User: My target is a VOC domain-containing protein from Chloroflexota, possibly just one domain of it.

Target sequence: MPVLGISYVAVWSKNLAANRHVFANVLELPISYEDENIVVFETDGAQLVLQRATGADEHLDGTIQFGFHVTELEEVTRALIEAGQTIELDREELGMKQRVTVLRLSSGQSVEFIGE

Starting binder: MSVDEKKEEVKEALKEGEALSGFKKLKKFPNWKFHLVQFVKDFIEELDFSDETKKELKSEENMKEIVNDIKKEIKK

In silico complex, binder last:
């Protein structure tokens, strides 16, 4: 199975601090990275990412993004292309033997596939 | 070599690496900053430093500094 699972879920909000309180303080999820615009929580099998929806990203407020970790990006990307799907970024190198393919769903949402 | 000197070495290695071109393309999508954070952690983990040094470089303070420096380079 080339798709291992969801690697992350990103939640965009104008009020990062309020969401941080929920997940860090009420639900006690462990933080692995934090700055003024992003908080990364570790969960079993996936990361929960809170991102501040301000400035150029203000339109993202209230949206959720996600991506998958894959073992064979070549196979996943080819299957998507053969199925007639729209590929916004095609097997782009990110270093450390990782590549990314970005799928655009018919709804307009972008979904990422990351792997070797 | 001090941790501060190693941190500057990491920043320069990241700026000279081929990953930068990929991230310049990825920045068109909303989550590129999160992916950069994860890439920097992985990059540091693969360096030939002691586990103690890698842990210190991956501290919140040092990670913020490294990531912010590289974000500026990607946005140029």
């Amino acid at each position: 199975m080339p798709v291992l699972g969801i690697s992350y879920v990103a939640v965009w909000s104008k009020n990062l601090a309020a969401n941080r309180h929920v997940f860090a303080n009420v639900l006690e999820l462990p933080i692995s990275y934090e700055d003024e615009n992003i908080v990364v929580f570790e969960t079993d099998g996936a990361q929960l990412v809170l991102q501040r929806a301000t400035g150029a990203d203000e339109h993202l407020d209230g949206t959720i993004q996600f991506g998958f970790h894959v073992t064979e990006l070549e196979e996943v990307t080819r299957a998507l292309i053969e199925a007639g799907q729209t590929i916004e970024l095609d097997r782009e190198e990110l270093g450390m033997k990782q590549r990314v393919t970005v799928l655009r769903l018919s709804s307009g949402q972008s979904v990422e596939f990351i792997g070797e | 070599m001090s941790v501060d000197e190693k941190k500057e070495e990491v920043k320069e290695a990241l700026k000279e690496g081929e990953a930068l071109s990929g991230f310049k393309k990825l920045k068109k999508f909303p989550n590129w900053k999160f992916h950069l954070v994860q890439f920097v952690k992985d990059f540091i983990e693969e360096l030939d430093f002691s586990d103690e040094t890698k842990k210190e470089l991956k501290s919140e303070e040092n990670m913020k500094e490294i990531v912010n420096d590289i974000k500026k380079e990607i946005k140029k």

Advisor: All structures and binding outcomes here are predictions, with no experimental measurements behind them.

User: Compare the binder's K64N variant with the starting design, our first reference: which binds more tightly?

Advisor: Neither; they are predicted to be equivalent. K64 lies against target D35 and forms a salt bridge with E36. Asparagine instead hydrogen-bonds to target Y33, apparently an even trade.

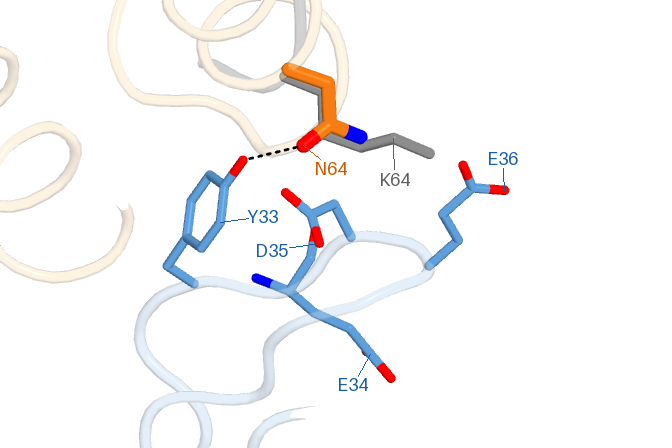
K64N near target Y33, D35 and E36, with the old side chain gray, the new one orange and target residues blue. The close-ups each come from a single predicted structure, whose polar contacts are dashed; a bond that most other predictions lack is treated as absent in the text.

User: Does Q38H+F39Y+E46K bind more tightly than the reference?

Advisor: No, about as tightly in the predictions. In helix 3, H38 turns a faint contact with target Q47 into a hydrogen bond, Y39 adds target L94 to its G95 and M96 contacts, and K46 still touches M96. Losing binder K64's salt bridge may offset these gains.

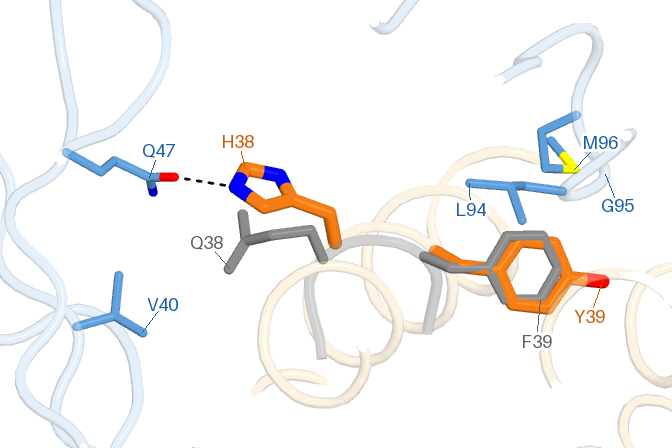
Q38H and F39Y with target Q47, L94, G95 and M96.

User: Is N31L worth synthesizing for tighter binding?

Advisor: No, it is predicted to bind worse. N31, early in helix 3, hydrogen-bonds to target Y8, W12 and Q51. Leucine nestles against target Y8, A10, W12 and Q65, but its side chain cannot hydrogen-bond, probably leaving polar groups unsatisfied.

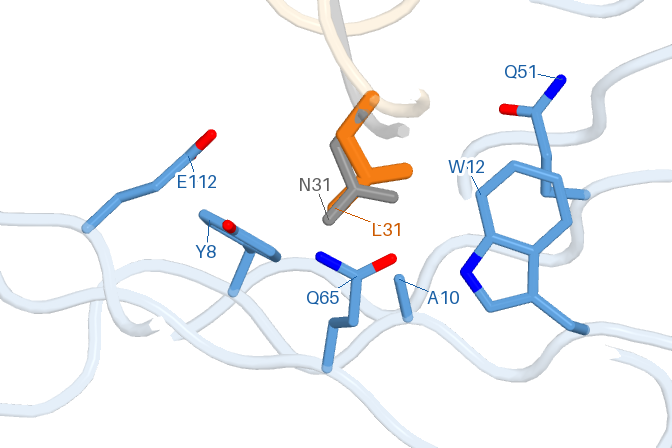
N31L among target Y8, A10, W12, Q51 and Q65.

User: Which binds more tightly, F29L+Q38M or the reference?

Advisor: They look equivalent in the models. Loop residue 29 leaves target E88, L89 and V102 for E112, while M38 rests on target Q47. Binder P30 loses its contacts, but binder K28 reaches target L89 and E92, perhaps compensating.

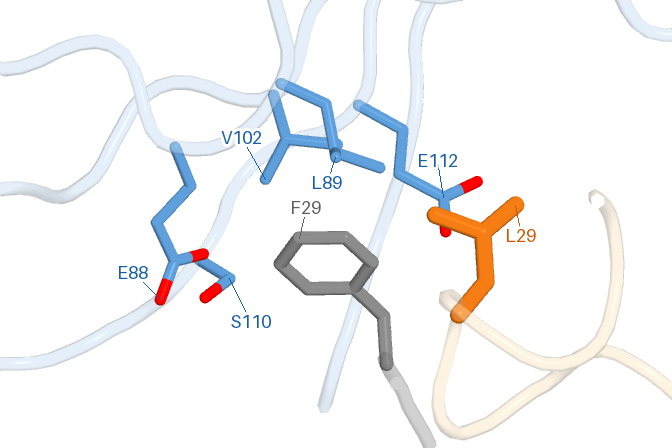
F29L with target E88, L89, V102 and E112.

User: Does K33E+M63R tighten binding?

Advisor: No, predicted binding stays about the same. Binder position 33 swaps a salt bridge with target D57 for a nearby like charge, which suggests that pairing matters little. R63 lies on target Y33 as methionine does.

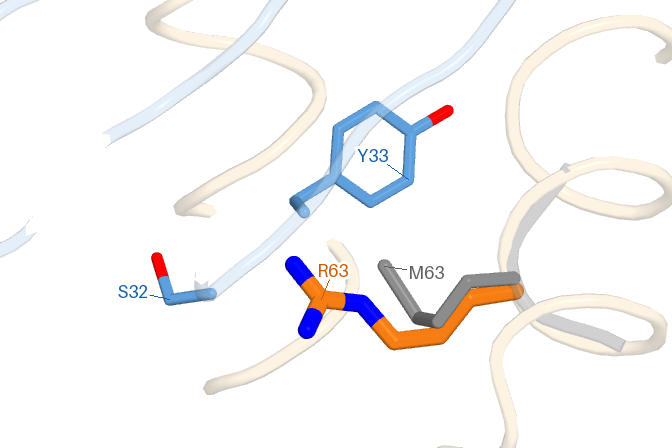
M63R beside target S32 and Y33.

User: Is F29R+V37I worth making?

Advisor: Probably not; computed binding looks unchanged. R29 gives up target L89, keeps V102, and forms a salt bridge with E88 and a hydrogen bond with S110. I37 touches target I38 as well as Y33. Position 29 seems to accept polar as well as oily contacts.

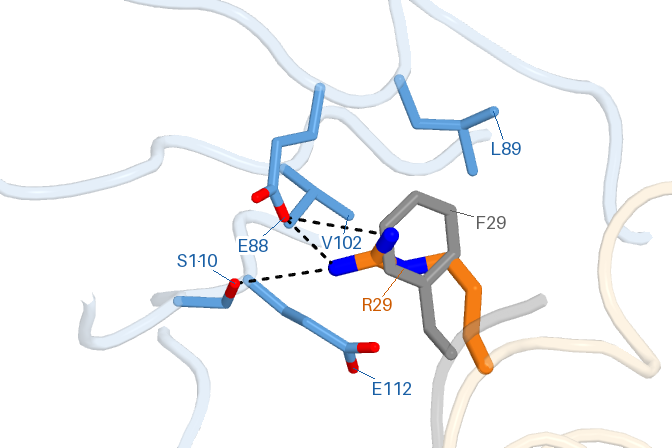
F29R with target E88, L89, V102 and S110.

User: Between N31Y and the reference, which binds more tightly?

Advisor: The reference is predicted to. Tyrosine only leans on target Q65, and its hydroxyl replaces none of asparagine's hydrogen bonds, a likely cause of the drop.

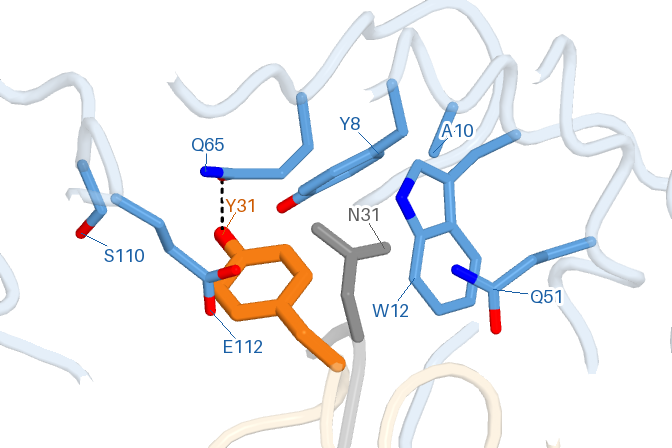
N31Y near target Y8, W12, Q51 and Q65.

User: Does F29H+F34V+F39I bind more tightly?

Advisor: No, less tightly in the predictions. F34 covers target Y8, V40, Q47 and V49; the smaller valine loses V40 and Q47 while picking up Q51. H29 moves to target E92 and L94, and I39 trades G95 for L94 and Q98. Removing these large rings may loosen the fit, but the whole binder shifts, and no single substitution can be blamed.

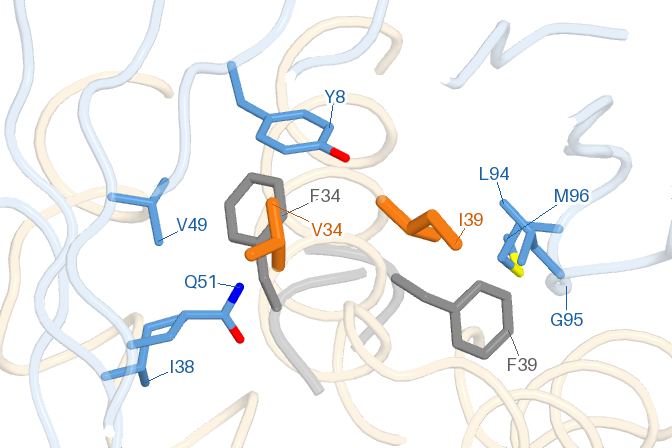
F34V and F39I with target Y8, V49, Q51, L94 and M96.

User: Would G22E be worth synthesizing?

Advisor: Probably not; expected binding barely changes. Glycine in helix 2 only grazes the target. Glutamate hydrogen-bonds to the backbone of target G95 but sits by the like-charged E93, and binder K25 loses its salt bridge with E92. These effects may cancel.

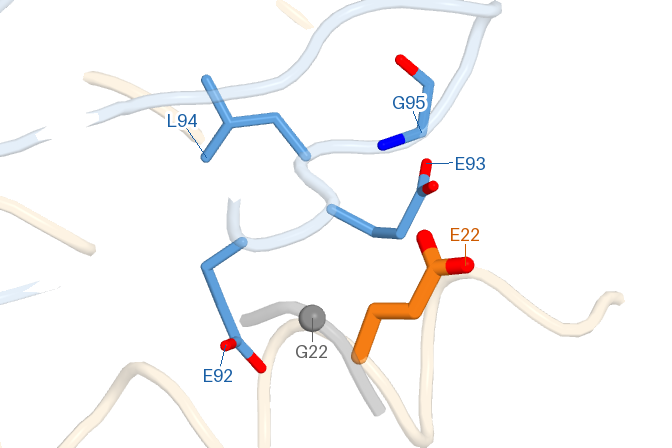
G22E beside target E92, E93 and G95.

User: Compare F23Y+K25R with the reference: which binds more tightly?

Advisor: The variant is predicted to, and it becomes the reference. In helix 2, Y23 keeps phenylalanine's contact with target L94 and adds a hydrogen bond to its backbone. R25 lets go of target L89 but preserves the salt bridge with E92. The added bond could help, though the two substitutions share the credit.

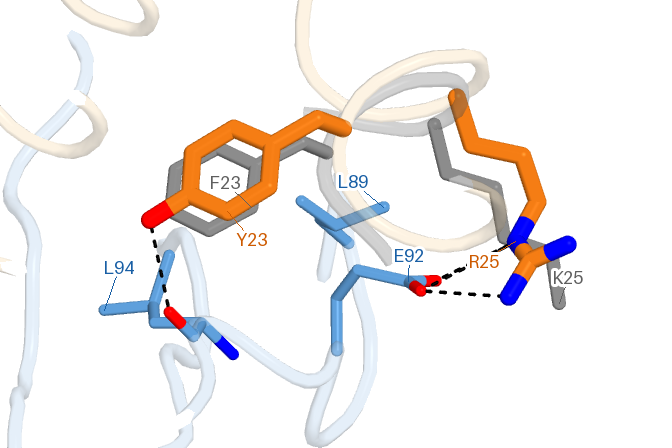
F23Y and K25R with target L89, E92 and L94.

User: Does R25H bind more tightly than this reference?

Advisor: No, it is modelled as weaker. Histidine, shorter and mostly uncharged, loses the salt bridge with target E92 and finds no lasting partner. Binder P30 also leaves target W12 and L60, so the cost may extend beyond the charge pair.

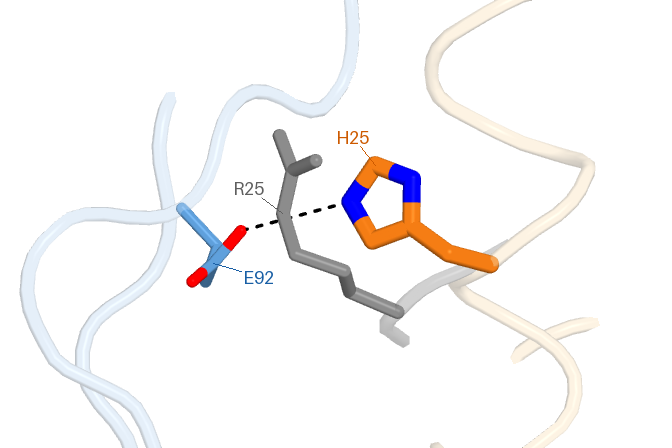
R25H opposite target E92.

User: Is N31W worth making?

Advisor: Probably not; predicted binding is about level. Tryptophan gives up hydrogen bonds to target Y8, Q51 and Q65, but lies against Q65, S110 and E112 and hydrogen-bonds to E112. That replacement bond may explain why it is tolerated where leucine and tyrosine are not.

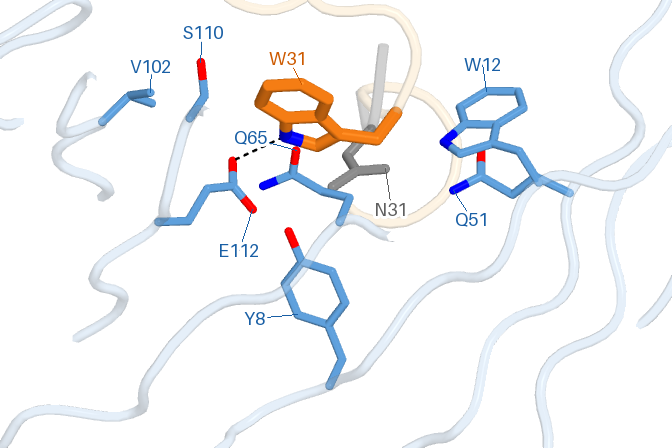
N31W among target Y8, Q51, Q65, S110 and E112.

User: Which is tighter, E60Q or the reference?

Advisor: E60Q is predicted to be, making it the new reference. In helix 5, binder E60 sits near the like-charged target E34. Neutral glutamine packs against E34 and hydrogen-bonds to its backbone, plausibly turning repulsion into attraction.

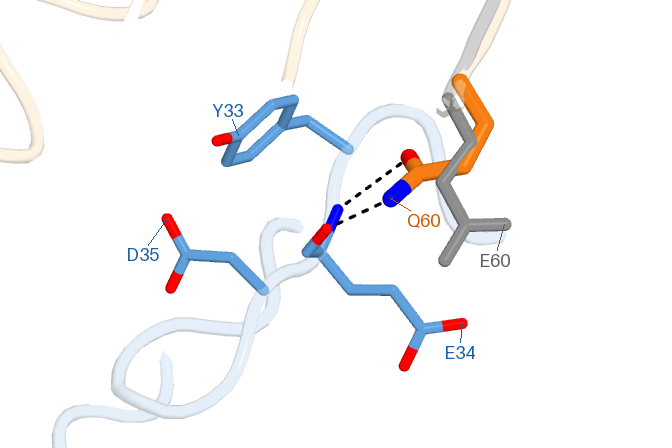
E60Q beside target Y33, E34 and D35.

User: Does N31L+M63I strengthen binding?

Advisor: No, it is predicted to bind far more weakly. Leucine again trades hydrogen bonds, here to target Y8 and Q51, for packing. I63 still touches target Y33, while binder K41 loses a hydrogen bond to target S32. Leucine is the likelier culprit, though this candidate cannot show why the drop is so large.

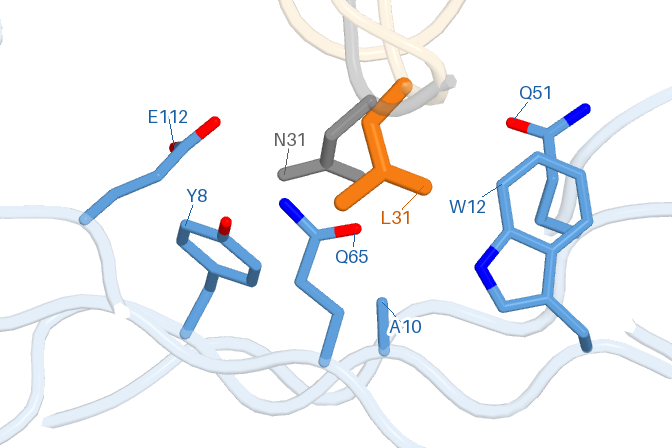
N31L with target Y8, A10, W12, Q51 and Q65.

User: Is N31T+Q60V worth synthesizing?

Advisor: Probably not; modelled binding looks unchanged. T31 loses the bonds to target Y8 and Q51 but, like tryptophan, bonds to E112. V60 leaves target E34 to lie on S32 and Y33. Either substitution could be masking the other's effect.

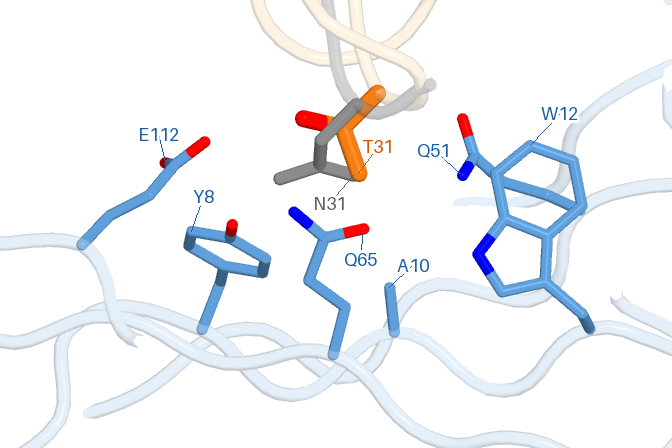
N31T near target Y8, Q51, Q65 and E112.

User: Which binds more tightly, R25H+P30W or the reference?

Advisor: The reference does, in the predictions. H25 again loses target E92, and W30 keeps target W12 but loses L60. Binder K28 picks up E92, yet binder Y23 comes away from target L94. Since R25H is unfavorable alone, tryptophan's own effect is unclear.

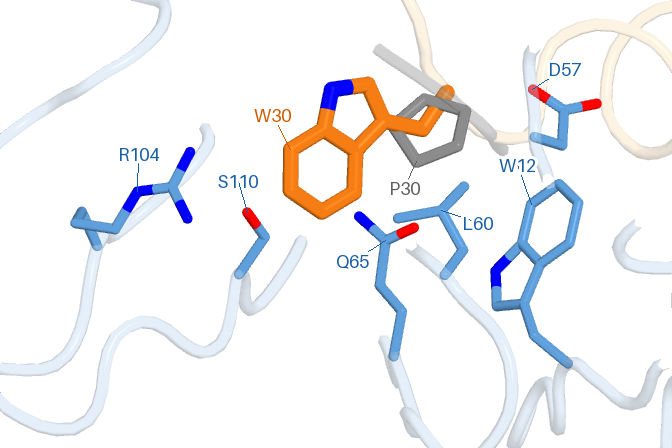
P30W with target W12, D57 and L60.

User: Does E12R+G22N+Q60V bind more tightly?

Advisor: Yes, it is predicted to, and it becomes the reference. V60 again exchanges target E34 for S32 and Y33, and binder N31 gains a hydrogen bond to target E112. Binder position 12 makes no lasting contact before or after, and N22 only brushes target E93. Arginine might suit this acidic surface from a distance, but the contacts don't reveal which substitution matters.

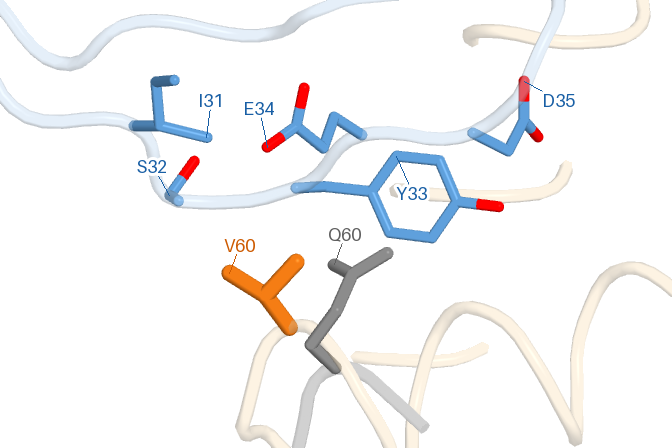
Q60V against target S32, Y33 and E34.

User: Is F29L+V37I worth making?

Advisor: Probably not; predicted binding stays much the same. L29 touches target L89 just as phenylalanine does, and I37 adds target I38 to its Y33 contact. Binder N31 loses its bond to target E112, perhaps cancelling any benefit.

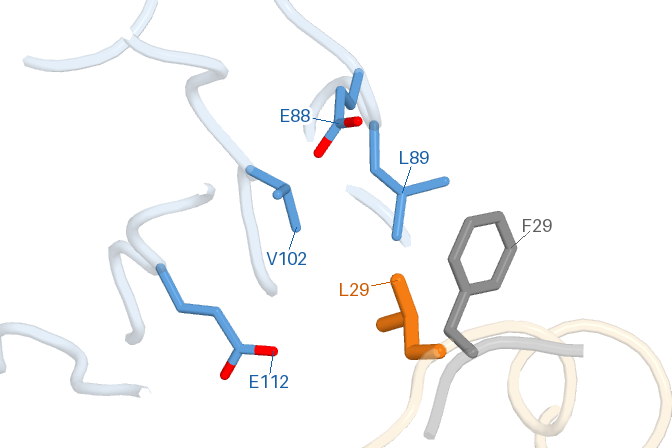
F29L near target E88, L89 and V102.

User: Which design is best overall, and what does this target want?

Advisor: The best carries E12R+G22N+F23Y+K25R+E60V. It is predicted to bind far better than the start, with a confidently modelled interface.

Final binder: MSVDEKKEEVKRALKEGEALSNYKRLKKFPNWKFHLVQFVKDFIEELDFSDETKKELKSVENMKEIVNDIKKEIKK

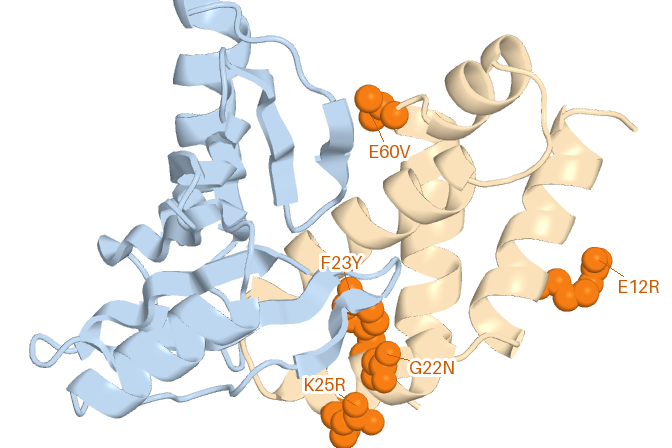
The final complex, with the target pale blue, the binder pale orange and side chains that differ from the start as orange spheres.

The predictions favor an interface built on binder helix 3. Position 31 needs a side chain that actually hydrogen-bonds: asparagine reaches target Y8, Q51 and E112, while tryptophan and threonine appear tolerable through E112. Large aromatic rings seem to suit binder position 34, over target Y8, V40 and V49, and position 39, beside target G95 and M96. Binder H35 also bonds to target E112, though it is never varied.

On the flanks, the models favor binder Y23 against target L94, a long positive side chain at 25 facing target E92, and neutral glutamine or valine at 60 beside target residues 32 to 34. Binder positions 29, 33, 37, 38 and 64 look more forgiving.

For tighter predicted binding, avoid leucine or tyrosine at binder position 31, histidine at 25, glutamate at 60, and shrinking the rings at 29, 34 and 39 together.